Design review of a minibinder against 5-formyltetrahydrofolate cyclo-ligase

The target was Corynebacterium 5-formyltetrahydrofolate cyclo-ligase: MSKLVCMETKTECRKRLFAQRKQRALSPTIDELDRRIAANVVQEITRVGSTRVSAYYPTSGEPGGRFLVPTLKQAGFTVFLPLSLDGGQLAWAEYIDDDHMAPGAYNIPEPTTDRVDQLTDAHIDFVIVPALGADRAGHRLGKGGGYYDRLLAANPSIPRAMVVYADEVLEHIPYEAHDTQCDVIITD

The starting design was a 63-residue minibinder: MARPHVRIEIGSKGSRTVVVYRDRHGRELKRVEFGVPPEQLTPEQIAELDAAAAEARRRARAR

Folding the sequences together gives this model.
Amino acid sequence: MSKLVCMETKTECRKRLFAQRKQRALSPTIDELDRRIAANVVQEITRVGSTRVSAYYPTSGEPGGRFLVPTLKQAGFTVFLPLSLDGGQLAWAEYIDDDHMAPGAYNIPEPTTDRVDQLTDAHIDFVIVPALGADRAGHRLGKGGGYYDRLLAANPSIPRAMVVYADEVLEHIPYEAHDTQCDVIITD
Amino acid sequence: MARPHVRIEIGSKGSRTVVVYRDRHGRELKRVEFGVPPEQLTPEQIAELDAAAAEARRRARAR
Repeated sequence: MSKLVCMETKTECRKRLFAQRKQRALSPTIDELDRRIAANVVQEITRVGSTRVSAYYPTSGEPGGRFLVPTLKQAGFTVFLPLSLDGGQLAWAEYIDDDHMAPGAYNIPEPTTDRVDQLTDAHIDFVIVPALGADRAGHRLGKGGGYYDRLLAANPSIPRAMVVYADEVLEHIPYEAHDTQCDVIITD
Repeated sequence: MARPHVRIEIGSKGSRTVVVYRDRHGRELKRVEFGVPPEQLTPEQIAELDAAAAEARRRARAR
């Protein structure tokens, strides 16, 4: 029964979850879900006592949507967003406001502020981890590039939480032994 | 150091805040619900979350 559904490959699972996100983005309730996610994220960072946060800049259908980054800023956090570098590497830059953003790699908005190569160089003390899906054992299905697995492994002491929609918490996520788990799951 | 084998799931149910603590296998150890959204949690309710986390860690070790 349910265990047989868990025989999906990572690629099959990503395709299904991404299609679900496209449908959810058309829902009249999407703003309510995204506001709830942003509020839950702020509360967890506040509870932990962090102030300098690595985030993502949500595109259509990503958890938190148009509310994630503005809600973090309104709460008083210093927010850093990823910069896509050649060779599949990430750097970071502080988000100030939308007037200090420009299209980056893959036409994804990136801050125009100074680049910082390492989380520790920016004194980032919380990482918001994007994911397409999660399970309750803490496994995370990312977009396939392994960037956050490497980032988290290199920075084991920095608090982190993964963010998905509530219906993206599955009974089982396909994972490999080297995949990094995440102990905190934030949903709507 | 090895992490405590307690995972935290933070979500909502309508306007309610729901926090579930699970072992490394996903089995529920503890659940706390509040009748308010997360931005309205009082210091007392935040302390309940800290106490729940401590209890969940005790239950995880006892297994």

All structures and binding effects described here came from computation, not measurement.

Trial 1 made the binder mutations G11T and R22Q. G11 grazed the target's N40, T187 and D188, and R22 lay against the target's R136 despite their shared charge. Given this pair, the model expected diminished binding. No reliable pose emerged, so relieving the charge repulsion was apparently not enough to offset some other cost.

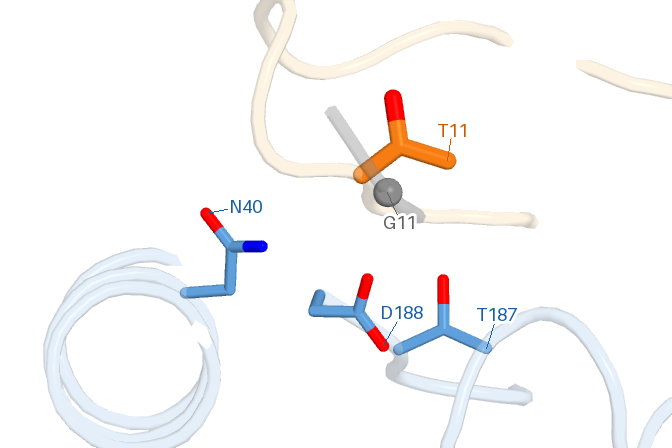
G11T near the target's N40, T187 and D188, with the old side chain in gray, the new one in orange and target residues in blue. In every panel, a dashed line is a polar contact in that particular model; some don't hold up in repeat predictions, and the text doesn't count them.

Trial 2 combined R7K, S12N and G14E. R7 formed a salt bridge with target D183 and a hydrogen bond to the A137 backbone, S12 hydrogen-bonded to target N40 and D188, and G14 brushed target R36. The model said these mutations greatly weakened the interface. The binder could not be placed confidently, perhaps because even conservative replacements alter the reach and geometry of hydrogen bonds.

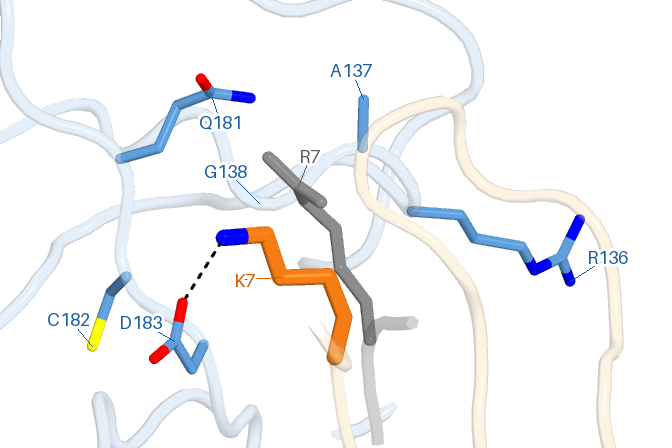
R7K with the target's R136, A137 and D183.

Trial 3 introduced I10N, R22H and R24G. I10, in the binder's first strand, nestled against target N40, E44 and I186 while its backbone paired with I185 and T187. R22 met target R136, and R24 skimmed target A137. Calculations indicated that the set disfavored complex formation. The pose was uncertain, but lost hydrophobic packing at position 10 was a plausible cause.

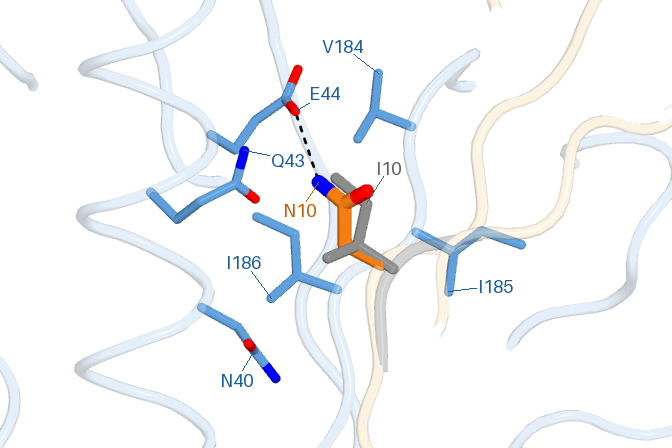
I10N among the target's N40, E44 and I186.

Trial 4 paired I10Q with S12R, replacing the same packed isoleucine and the loop serine bonded to target N40 and D188. As modeled, the pair appeared to impair binding severely. No dependable structure resulted. Glutamine may have been too polar for its site, or arginine too bulky and too near the target's positive R36.

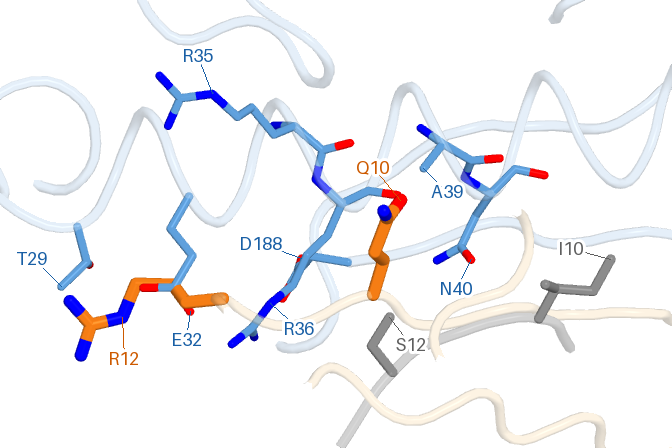
I10Q and S12R, overlaid on the earlier design's pose, near target R36, N40 and D188.

Trial 5 brought in R3N, R7N and P38L. R3 had no lasting target contact, R7 engaged target A137 and D183, and P38 rested on A39, N40 and Q43 of the target helix. With these mutations, the model expected improved binding, and the variant replaced the starting design as the incumbent. N7 kept the A137 hydrogen bond without the salt bridge, binder H5 settled against D183, and L38 retained N40 and Q43. Other contacts disappeared, including binder E9's salt bridge with target R136, so the contacts did not readily explain the gain.

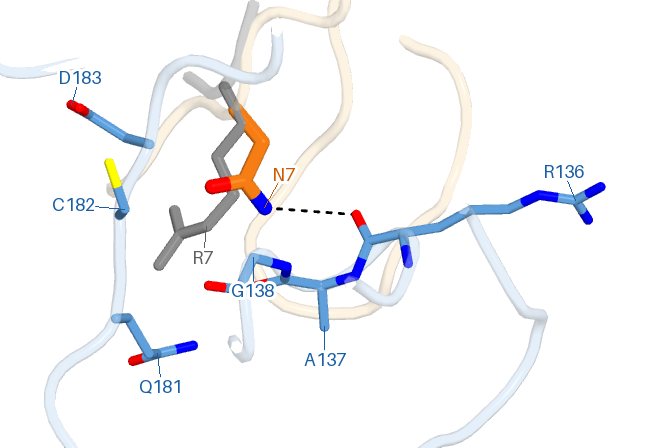
R7N beside the target's A137 and D183.

Trial 6 tested N7Y and I8V in the first strand. N7 bonded to the target's A137 backbone, and I8 paired its own backbone with target D183 and I185. According to the model, the interface became much weaker. There was no trustworthy pose, though a large ring or a shortened neighbor could have disturbed the strand pairing.

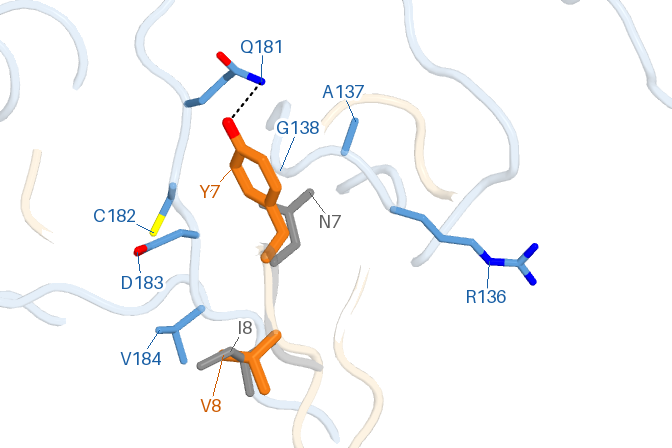
N7Y and I8V with target A137, D183 and V184.

Trial 7 made N7R, R22H and D50R. N7 and R22 contacted target A137 and R136 respectively, and D50, on the binder helix, formed a salt bridge with target R47. The calculations indicated that this combination strongly disfavored complex formation. The binder's placement was unresolved, but turning an attraction to R47 into a repulsion probably contributed.

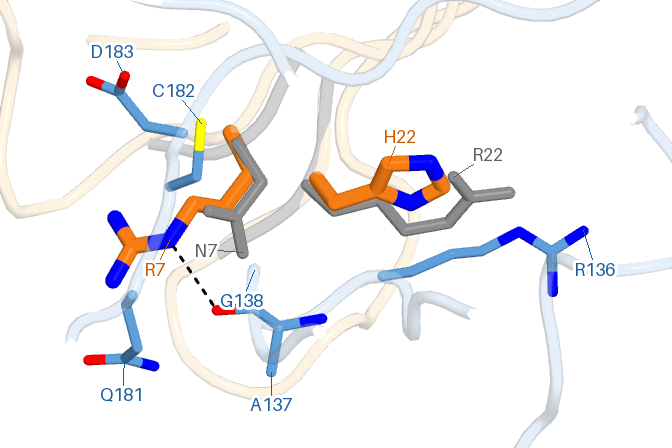
N7R and R22H near target R136, A137 and D183.

Trial 8 combined S12D, G14Q and I46N. S12 bonded to the target's D188 backbone, G14 lightly touched target R36, and I46 leaned from the binder helix onto target R47. In the model, the changes appeared to impair binding sharply. No convincing pose was found. The loop may have needed small residues, or R47 a nonpolar partner for its hydrocarbon stem.

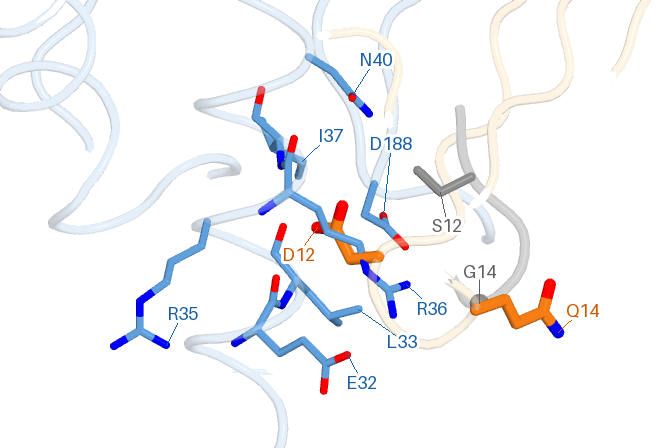
S12D and G14Q, overlaid on the earlier design's pose, near target R36, N40 and D188.

Trial 9 applied L38P and A53L. L38 lay against target N40 and Q43, while A53, in the binder helix, made no persistent contact. Given these mutations, predicted binding was greatly improved, and the variant became the incumbent. The restored proline sat on target A39 and N40, and L53 just reached target R47. Binder E9, I10 and L41 regained their contacts with target R136, N40 and Q43 respectively. Proline may have stiffened its loop in a useful shape and leucine may have supported the helix, but their effects were not separated.

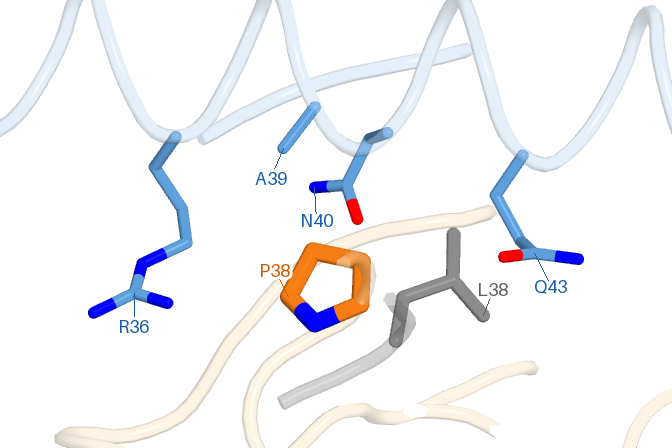
L38P beside the target's A39, N40 and Q43.

Trial 10 introduced I10V, E39V and I46L. I10 packed against target N40, E44 and I186, E39 grazed target A39, and I46 covered target Q43 and R47. The model said the interface weakened substantially. V10 kept the backbone pairing but lost E44 and I186, V39 and L46 made only glancing contacts, and binder D50 lost its salt bridge. Exact side-chain shape seemed to matter beyond hydrophobicity.

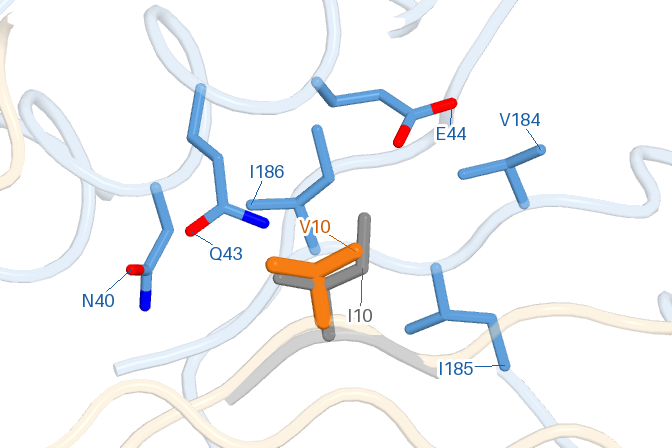
I10V with the target's N40, E44 and I186.

Trial 11 changed three loop residues with H5F, K13P and L41S. H5 brushed target D183, K13 had no stable contact, and L41 rested on target Q43. Calculations indicated that the set favored complex formation, making it the incumbent. F5 packed against target A137 and D183, P13 skimmed target D188, and S41 added a hydrogen bond to Q43. Binder N7 traded its bonds to the target's R136 and A137 backbone for one to that of D183. Aromatic packing and a polar partner for the glutamine could both have helped.

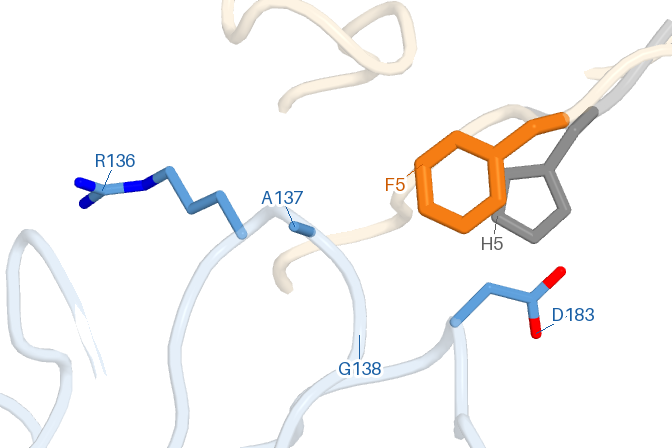
H5F next to target A137 and D183.

Trial 12 tested N7M, I8P and I46M. N7 touched target R136 and D183, I8 paired with target D183 and I185, and I46 lay on target T46 and R47. When modeled, these mutations appeared to impair binding greatly. M7 packed broadly, but P8 lost the D183 backbone bond and M46 lost T46. Proline has no amide hydrogen to donate, which made broken strand pairing a likely cause.

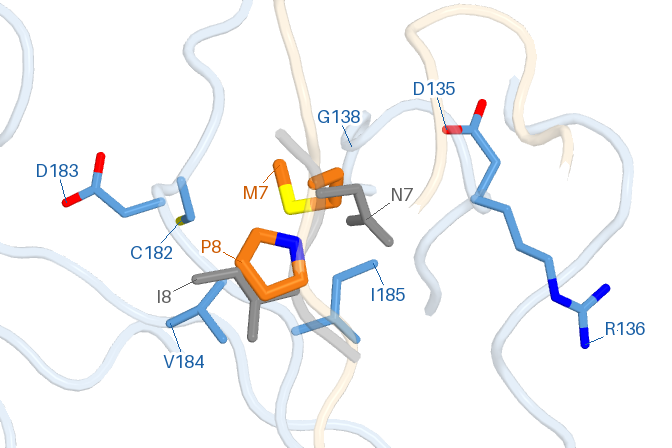
N7M and I8P along target D183, V184 and I185.

Trial 13 paired N7R with P13E. N7 lay against target R136 and bonded to the D183 backbone, while P13 barely reached target D188. For this pair, the model expected diminished binding. R7 spread over more of the target and bonded to its A137 and C182 backbone, but binder F5 lost A137, P38 left the target helix, and E13 found no steady partner. Arginine's local gains may have cost fit elsewhere, or the loop may have missed its proline.

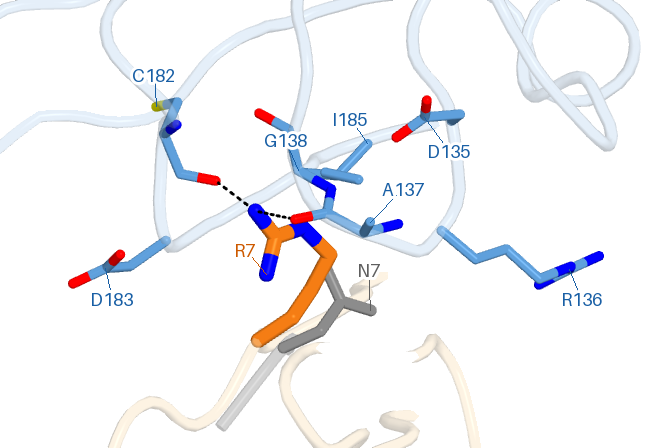
N7R among target R136, A137, C182 and D183.

Trial 14 made E9M and L53Q. E9 formed the salt bridge with target R136, and L53 grazed target R47. The model said the pair weakened the interface considerably. No reliable pose remained. Removing the acid may have left target R136 and binder R22 close together without a balancing charge, although L53Q could have shared the blame.

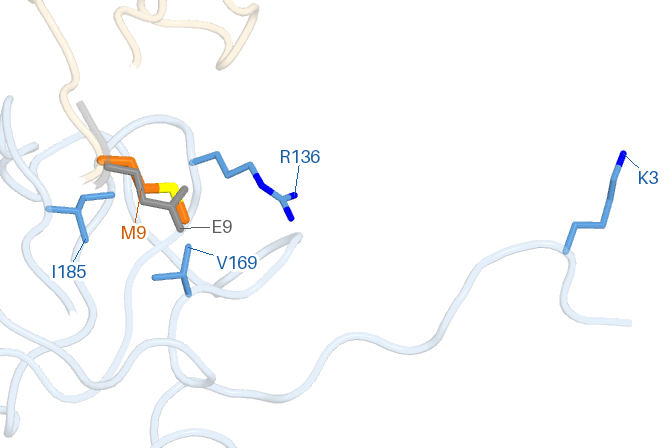
E9M near target R136, V169 and I185.

Trial 15 combined N7V, I10Y and R22D. N7 and R22 both touched target R136, and I10 sat among target N40, E44 and I186. The calculations indicated that complex formation was strongly disfavored. The binder had no well-defined placement. Tyrosine may have been too large for the site, and offering R136 an opposite charge did not rescue the combination.

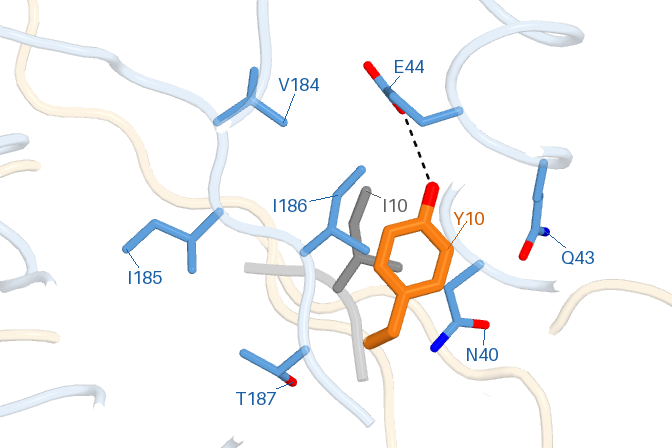
I10Y with target N40, E44 and I186.

The best design overall came from trial 11. It carried R3N, H5F, R7N, K13P, L41S and A53L, and was predicted to bind far better than the start: MANPFVNIEIGSPGSRTVVVYRDRHGRELKRVEFGVPPEQSTPEQIAELDAALAEARRRARAR

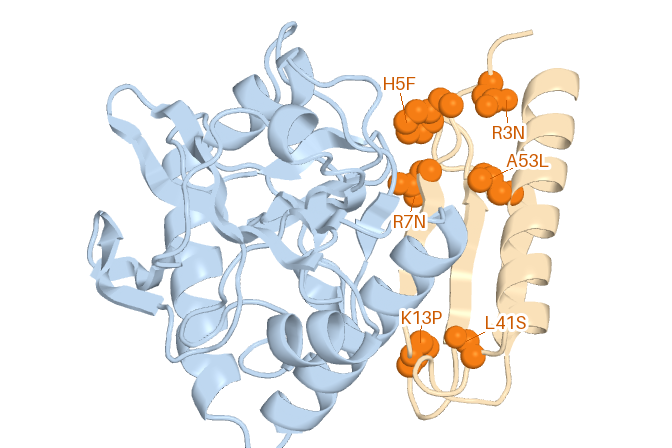
The final complex, with the target in pale blue, the binder in pale orange and side chains that differ from the start as orange spheres.

The predictions favored a binder strand whose backbone, at positions 8, 10 and 12, paired with the target's D183 to D188 stretch. Isoleucines at 8 and 10 supplied the packing, and an acid at 9 met target R136. Beside them, the preferred design had an aromatic residue at 5, a compact amide at 7, and small residues at 11, 12 and 14. Along the target helix, the predictions favored proline at binder position 38 against A39 and N40, a small hydrogen-bonding residue at 41 for Q43, and binder I46, L49 and D50 around target R47.

Because mutations always came in groups, these preferences remained inferences. The predictions disfavored variants with proline in the pairing strand, a polar, smaller or bulkier residue at 10, larger residues at 12 and 14, a replacement for R22 or I46, or no acid at 9 or 50.